Side-chain swaps in a nanobody against a cupin domain protein

The target is an (S)-ureidoglycine aminohydrolase cupin domain-containing protein from Burkholderiales.

Target sequence: MRYPIAFTTNRVAPEPIAPAPDRVLRGDPQQLAWNHYTDATGQFSAGIWQGEPGAWRVCYDPHEEEFCVLLEGHMTLTADDGAAQEFRVGDAFVVPGGFTGIWENHTRVRKHYAIMALKKN

Starting nanobody, numbered sequentially along the chain: DVQLVESGGGLVQPGGSLRLSCAASGFTSDIYTMGWFRQAPGKEREFIGAIYLRSGNTFYAVSVKGRFTISRDNSKNTLYLQMNSLRPEDTAVYYCAAVRDGRSIAIHAYYWGQGTLVTVSS

Modelled complex:
Amino acid sequence: MRYPIAFTTNRVAPEPIAPAPDRVLRGDPQQLAWNHYTDATGQFSAGIWQGEPGAWRVCYDPHEEEFCVLLEGHMTLTADDGAAQEFRVGDAFVVPGGFTGIWENHTRVRKHYAIMALKKN
Amino acid sequence: DVQLVESGGGLVQPGGSLRLSCAASGFTSDIYTMGWFRQAPGKEREFIGAIYLRSGNTFYAVSVKGRFTISRDNSKNTLYLQMNSLRPEDTAVYYCAAVRDGRSIAIHAYYWGQGTLVTVSS
């Protein structure tokens, strides 16, 4: 029998993350990830992410899609062509596969995430 | 193309030790993090731990901290998992994984091996 996994009762240690130094544009955007679930295939994951203020370049793989819901803070995603979108608490969005641009946290940001990443065989 | 191949799995008694290897090939300069997951029968994949390739810093899940050690051989592009004080609940298929650009391996693991089975039983 498989059961729902509640983040509030599922104990995971947060993974410390930092963008590669040559990708950082501003600040010191140290991050933490509580990955609460990865499915049996490794292609679906869900959890909580926290990032400190800063800006860094991101490059999403072509077969990777990320759904986000902001829990705390505000941030901007700017595509390589300069198009920018700001997100605040309660906003939901998808970062589509192949997205390249700049992720900027104006404050500490916390979010729920769910990610599909098709395995490269 | 990035390829990850695990080896070293087998049958071991409780309290015993086993060392797993992950041979990596086709790495590009933007692969910064490698790590290990495991999957017990009928369960989801569990993140075990990671190593940043540039700094050598490591991180471990609470379930294995103090018993498992991740290390690497820079000259051979090989990641190791040393497992000590093994318990029956450590029985699982163990997977090597990698991710680009300092991203979270627990969240964004993109490259996966095919797994190696570890059985801990009397």
């Amino acid at each position: 029998m498989r059961y729902p996994i509640a983040f509030t009762t599922n104990r995971v240690a947060p993974e410390p993350i930092a963008p590669a130094p040559d990708r950082v544009l501003r600040g010191d955007p140290q991050q933490l990830a509580w990955n609460h679930y990865t499915d049996a295939t490794g292609q679906f994951s869900a959890g909580i992410w926290q990032g400190e203020p800063g800006a860094w370049r991101v490059c999403y793989d072509p077969h990777e899609e990320e759904f986000c819901v902001l829990l705390e803070g505000h941030m901007t995603l700017t595509a390589d062509d300069g198009a920018a979108q700001e997100f605040r608490v309660g906003d939901a969005f998808v970062v589509p596969g192949g997205f390249t641009g700049i992720w900027e946290n104006h404050t500490r940001v916390r979010k729920h995430y769910a990610i599909m990443a098709l395995k490269k065989n | 193309d990035v390829q990850l191949v695990e080896s070293g799995g087998g049958l071991v008694q409780p309290g015993g030790s086993l060392r797993l290897s992950c041979a990596a090939s086709g790495f590009t300069s933007d692969i910064y993090t490698m790590g290990w997951f495991r999957q017990a029968p009928g369960k989801e994949r569990e993140f075990i731990g990671a190593i940043y390739l540039r700094s050598g810093n490591t991180f471990y899940a609470v379930s294995v901290k103090g018993r498992f050690t991740i290390s690497r051989d820079n000259s051979k592009n090989t990641l190791y998992l040393q497992m000590n004080s093994l318990r029956p609940e450590d029985t699982a298929v163990y997977y090597c994984a990698a991710v680009r650009d300092g991203r979270s391996i627990a969240i964004h693991a993109y490259y996966w091996g095919q797994g190696t089975l570890v059985t801990v039983s009397s």

All structures and binding changes here are predictions from a computational model, and none is measured.

The first round makes the swap G102W in the binder's CDR3 loop. Set against the starting design, the variant's predicted affinity comes out far behind. G102 only grazes the target stretch from I17 to A20, and with tryptophan there the model cannot place the binder reliably. Glycine has no side chain and allows unusual backbone angles, so the loop may depend on its small size or its flexibility.

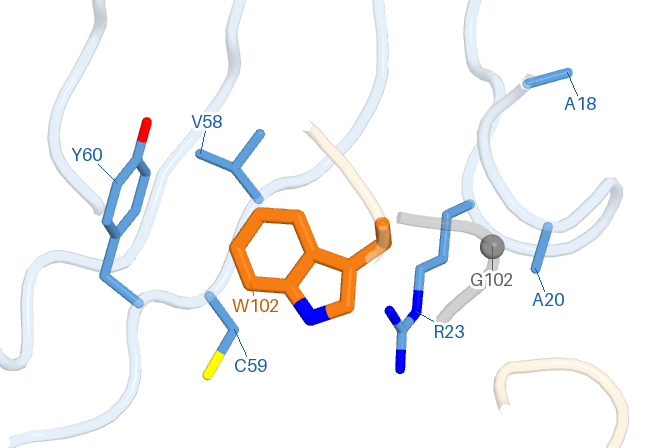
G102W near target A18, A20, R23 and Y60, with the old residue in gray, the new one in orange and the target's residues in blue. Dashes in these pictures mark polar contacts in a single prediction; the discussion ignores those that don't recur across predictions.

The next swap is Y32W, in CDR1. As a result, modelled affinity is neither gained nor lost, and the starting design is retained. Y32 rests against target A20, whereas tryptophan finds no lasting partner. Giving up that contact has little effect, which suggests it contributes little.

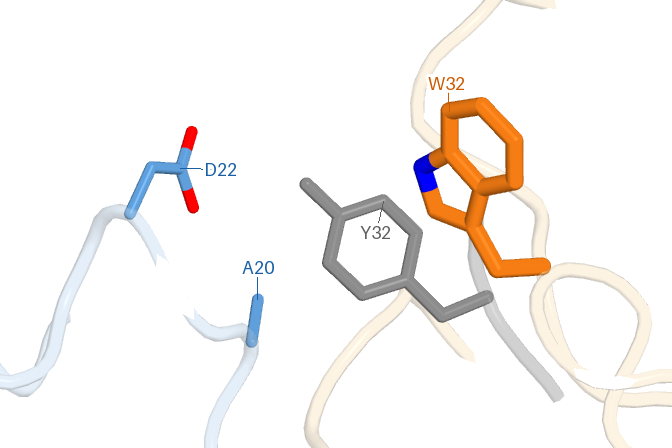
Y32W shown with target A20 and D22.

With G102R in place in CDR3, predicted binding is far weaker than for the starting design. Glycine's light touch on the target gives way to a complex with no dependable arrangement. Arginine is flexible and charged while tryptophan is rigid and aromatic, so the likely problem is what they share: both add bulk and remove glycine's backbone freedom.

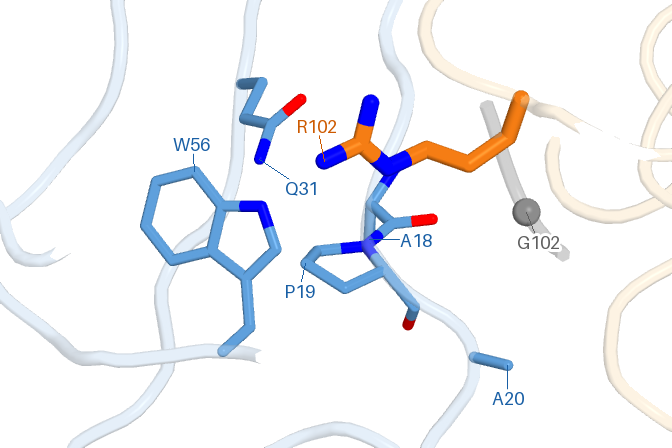
G102R shown with target A18, P19, A20, Q31 and W56.

Round four evaluates A106Q in CDR3, which helps predicted binding, and this variant becomes the best design so far. A106 forms backbone hydrogen bonds with target E15 and N35 and lies against N35. Q106 keeps the backbone bond to E15 and adds a side-chain hydrogen bond to it, while the N35 contacts drop away.

Glutamine's amide is a good donor for a carboxylate, which plausibly accounts for the gain. Other contacts move too: binder Y52 settles against target P16 and binder I107 against target S45, while binder R45 loses its backbone bond to target T38.

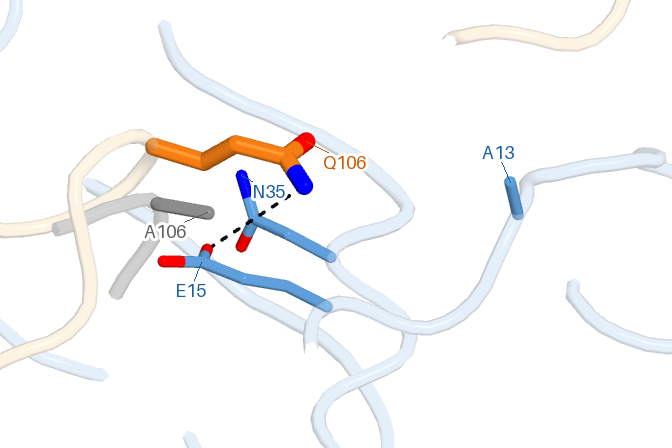
A106Q shown with target A13, E15 and N35.

The I107N variant, changed at the next CDR3 position, is predicted to bind worse and is dropped. I107 nestles against target S45, Y113 and I115. Asparagine still touches Y113 and I115 and forms hydrogen bonds with target N35, S45 and Y113. Extra hydrogen bonds need not improve an interface, because a polar group must shed water to make them. Beside this tyrosine and isoleucine, a hydrophobic side chain seems the better match.

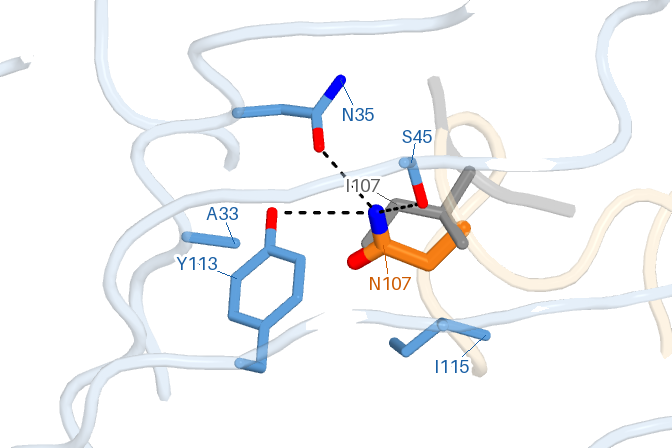
I107N shown with target N35, S45, Y113 and I115.

The computed affinity conferred by R103F, also in CDR3, trails that of the best design so far by a wide margin. R103 forms a salt bridge with target E64, while phenylalanine merely brushes target E15. The salt bridge from binder D101 to target R23 also disappears, as does the contact of binder Y32 with target A20. An uncharged ring cannot replace the charge pairing, and its effect appears to spread to nearby residues.

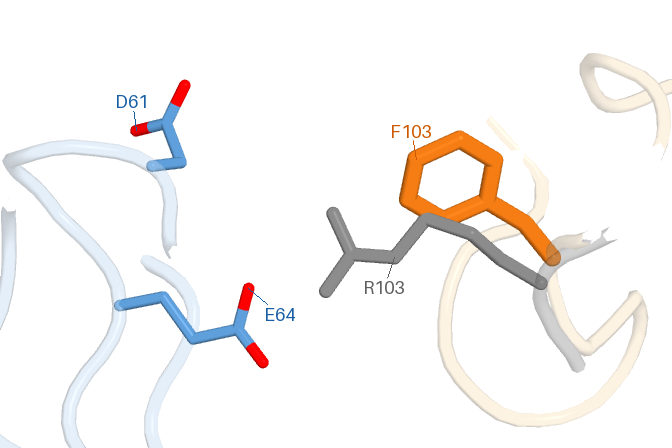
R103F shown with target D61 and E64.

Round seven tries R103A. Its predicted affinity comes out far behind that of the best design so far. Alanine cannot form the salt bridge to target E64, and the model settles on no convincing complex. Since a small side chain fares poorly as well, bulk alone is unlikely to explain the phenylalanine result, and the missing arginine is the more probable cause.

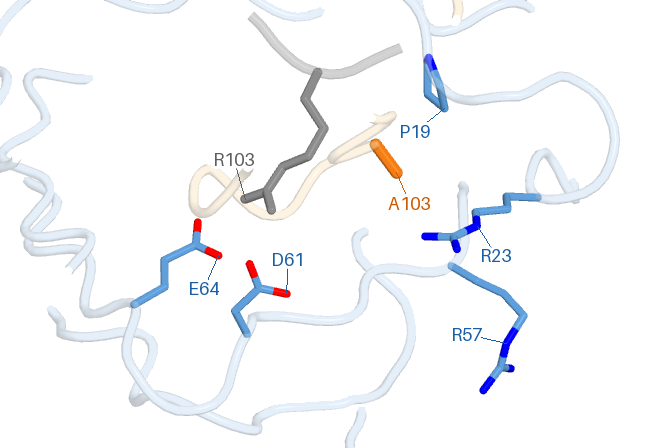
R103A laid onto the earlier design's pose, with target R23, R57, D61 and E64.

As a result of Y110D, near the end of CDR3, predicted affinity stays about the same, and the swap is not carried forward. In the best design so far, Y110 has no persistent contact with the target, and neither does the aspartate replacing it. Binder V62 picks up a contact with target A13, to no evident benefit. Tolerance of so different a side chain suggests that position 110 does little at this interface.

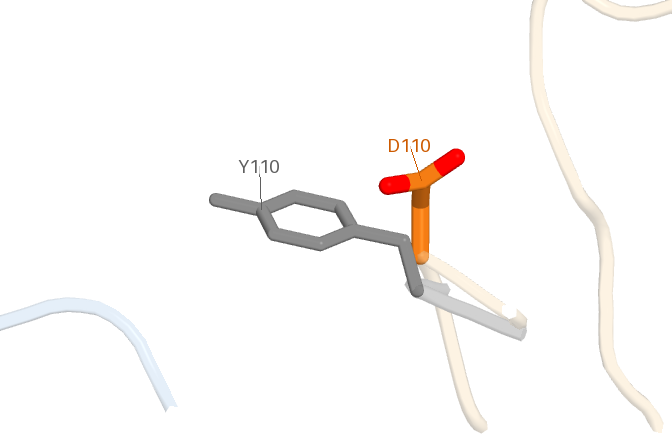
Y110D, with no target residue close enough to be drawn.

With F59S in place in CDR2, binding is expected to be weaker than for the best design so far. F59 lies across target E15 and P16, whereas serine only skims target P14. Aromatic rings pack well against proline, and serine is probably too small to cover that surface. A new hydrogen bond from binder Y52 to target E15 does not appear to make up the difference.

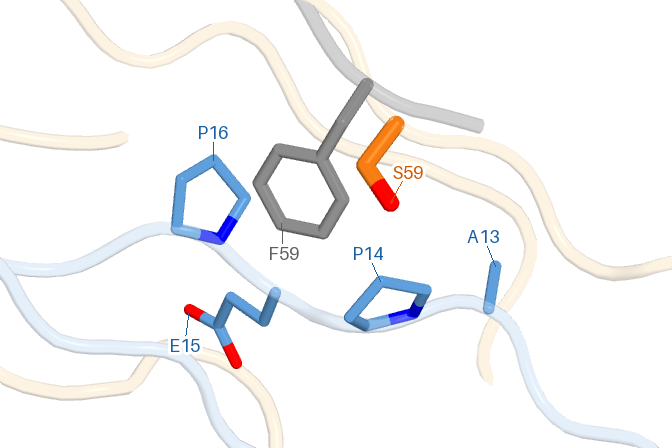
F59S shown with target A13, P14, E15 and P16.

Round ten evaluates R103T, which badly hurts predicted binding. Where arginine pairs with target E64, threonine leaves the binder without a well-defined position on the target. Its hydroxyl can form hydrogen bonds, but a short, neutral side chain apparently cannot stand in for a long, positive one.

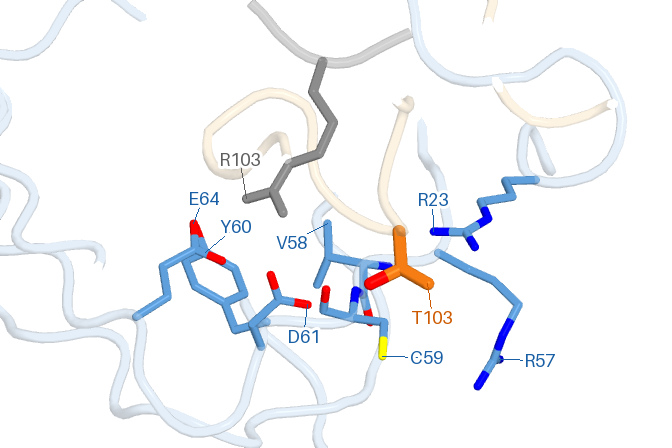
R103T laid onto the earlier design's pose, with target C59, Y60, D61 and E64.

The I31S variant, altered in CDR1, is predicted to bind far worse and is set aside. Neither isoleucine nor serine holds a stable contact with the target, so direct contacts do not explain the result. Elsewhere, binder Y32 and E44 let go of target A20 and A40, respectively, while binder Y52 and Y110 engage target E15 and K120. I31 might support the shape of the binder's loops, but that is conjecture.

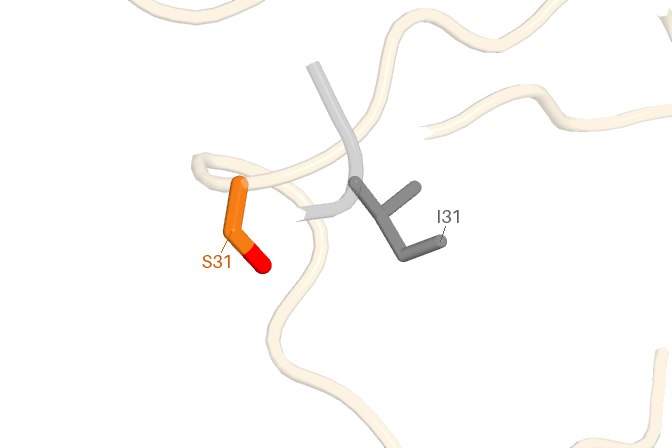
I31S with the old binder laid onto the new pose and no target residue near enough to be drawn.

The modelled affinity conferred by Y52L, in CDR2, exceeds that of the best design so far, and the swap is carried forward with A106Q. Y52 presses against target P16 and donates a hydrogen bond to its backbone. Leucine keeps the packing and gives up the bond. No new contact accounts for the gain, though a compact aliphatic side chain may fit against the proline more comfortably than a ring does.

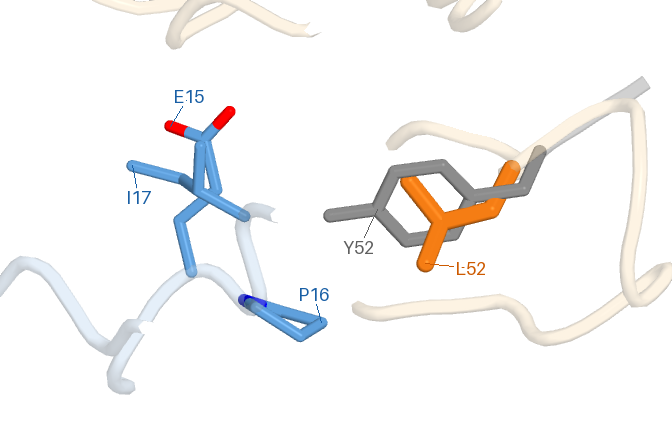
Y52L shown with target E15, P16 and I17.

Next comes S104T in CDR3. Set against the best design so far, its predicted affinity falls far behind. S104 forms a hydrogen bond with target E15 and touches target I17, while threonine touches both without the bond. Binder R103 gains a hydrogen bond to the backbone of target C59, and binder H108 loses contact with target E64. Threonine differs by only a methyl group, but that branch may turn the hydroxyl away from its partner.

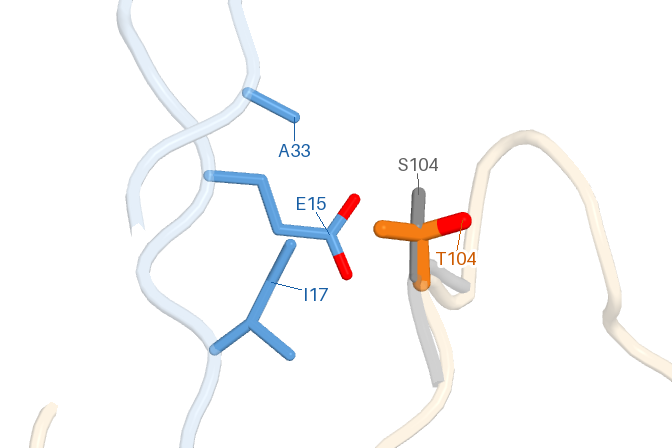
S104T shown with target E15, I17 and A33.

As a result of D101E in CDR3, predicted affinity is gained, and the swap joins A106Q and Y52L. D101 forms a salt bridge with target R23. The longer glutamate instead lies against target A20, which binder Y32 no longer touches, and binder G102 gains a backbone-to-backbone hydrogen bond with target A18. The charge is unchanged, so the benefit may come from a loop position that lets the two backbones pair, even at the cost of a salt bridge.

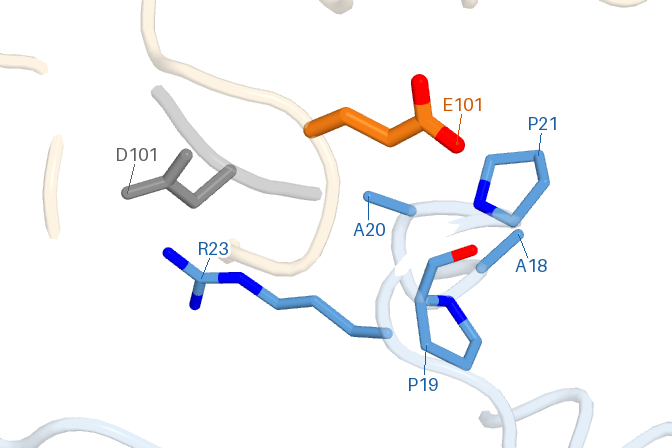
D101E shown with target A18, P19, A20, P21 and R23.

With S104N in place, computed binding is far weaker than for the best design so far. Asparagine sits against target E15 and I17 but does not reproduce serine's hydrogen bond to E15. The backbone bond between binder G102 and target A18 is lost too, although binder I107 gains contact with target N35. Both threonine and asparagine could donate a hydrogen bond in principle, so this site seems to need serine's size and geometry as well as its polarity.

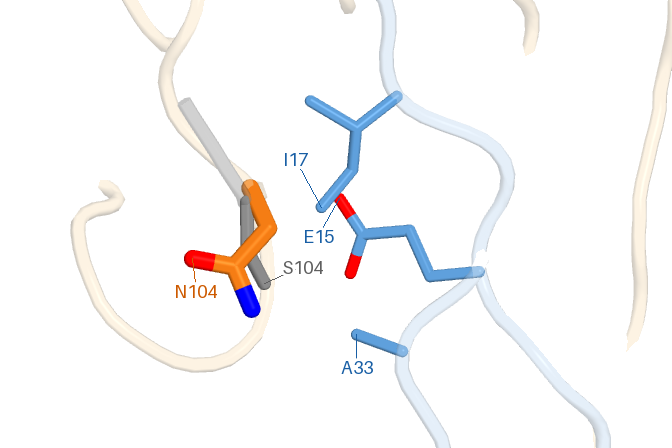
S104N shown with target E15, I17 and A33.

Round sixteen evaluates R54S in CDR2, which hurts predicted binding. R54 leans on target P21, while serine makes no consistent contact. Binder H108 gains a hydrogen bond to target E64, without rescuing the variant. Arginine offers a long packing surface as well as a charge, and its reach is probably what matters here.

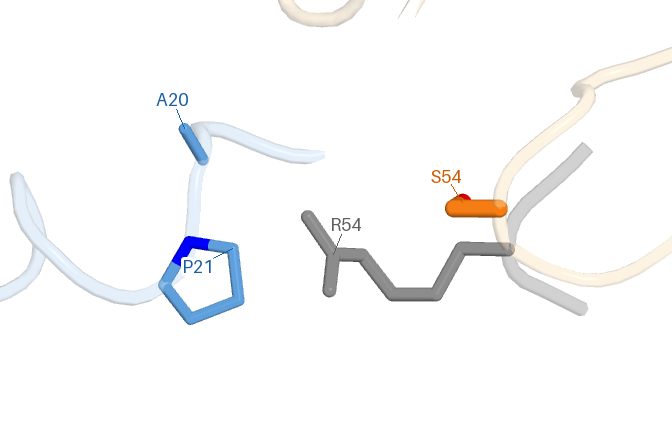
R54S shown with target A20 and P21.

The R103N variant is predicted to bind far worse and is dropped. The salt bridge to target E64 is gone, and the model yields no trustworthy bound arrangement. Aromatic, small, hydroxyl and amide side chains all fare poorly at this CDR3 position. Each lacks both arginine's charge and its reach, so these swaps cannot separate the two properties.

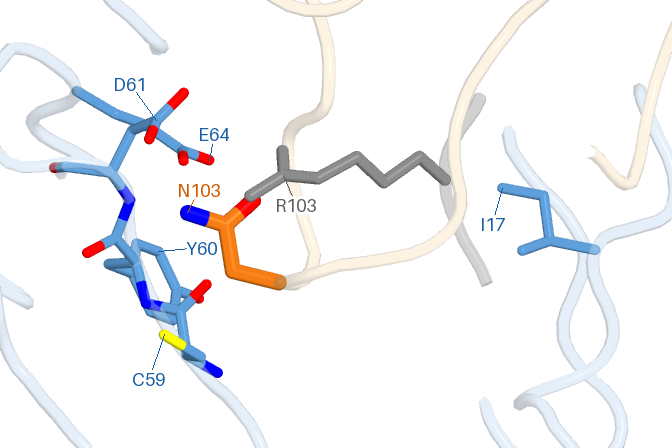
R103N laid onto the earlier design's pose, with target I17, C59, Y60, D61 and E64.

The predicted affinity conferred by L52F, in CDR2, trails far behind that of the best design so far. Leucine sits against target P16, but phenylalanine hardly meets it, and the binder shifts on the target. Binder E44 loses target A40, while binder I107 and H108 gain contacts with target N35 and E64, respectively. A ring may be awkward here, with tyrosine partly compensating through a hydrogen bond that phenylalanine cannot make.

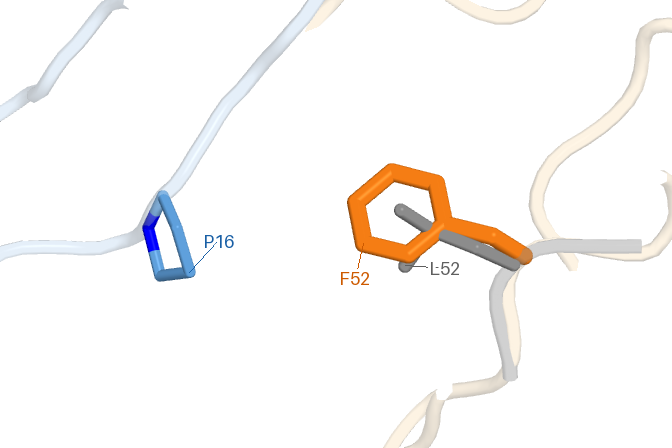
L52F beside target P16, with the old binder laid onto the new pose.

The best design overall carries Y52L, D101E and A106Q. It is predicted to bind far better than the starting design, and its interface is modelled with confidence.

Final sequence: DVQLVESGGGLVQPGGSLRLSCAASGFTSDIYTMGWFRQAPGKEREFIGAILLRSGNTFYAVSVKGRFTISRDNSKNTLYLQMNSLRPEDTAVYYCAAVREGRSIQIHAYYWGQGTLVTVSS

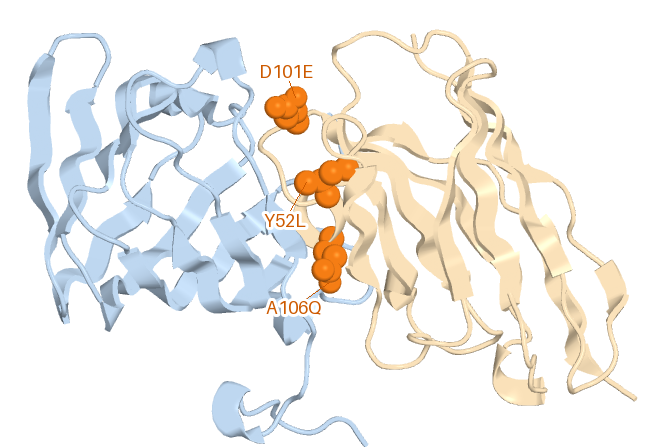
The whole final complex, with the target in pale blue, the binder in pale orange and the side chains from Y52L, D101E and A106Q as orange spheres.

The predictions favor a binder that follows the target from E15 to P21. Target E15 is the polar center, taking hydrogen bonds from binder S104, the backbone of I105 and the amide of Q106. Target P16 suits nonpolar partners, with leucine preferred at binder position 52 and phenylalanine at 59. Farther along, binder G102 pairs with the backbone of target A18, binder E101 rests on target A20, and the long side chain of binder R54 reaches target P21. Beyond that stretch, the model favors arginine at binder position 103 to pair with target E64, and a hydrophobic side chain at 107 against target Y113 and I115.

The swaps to avoid, by these predictions, are those that put bulk at binder position 102, enlarge S104, neutralize R103, make I107 polar, shrink F59 or R54, or place phenylalanine at 52. Binder positions 32 and 110 tolerate the swaps tried, while I31 is best retained even though it has no lasting contact with the target.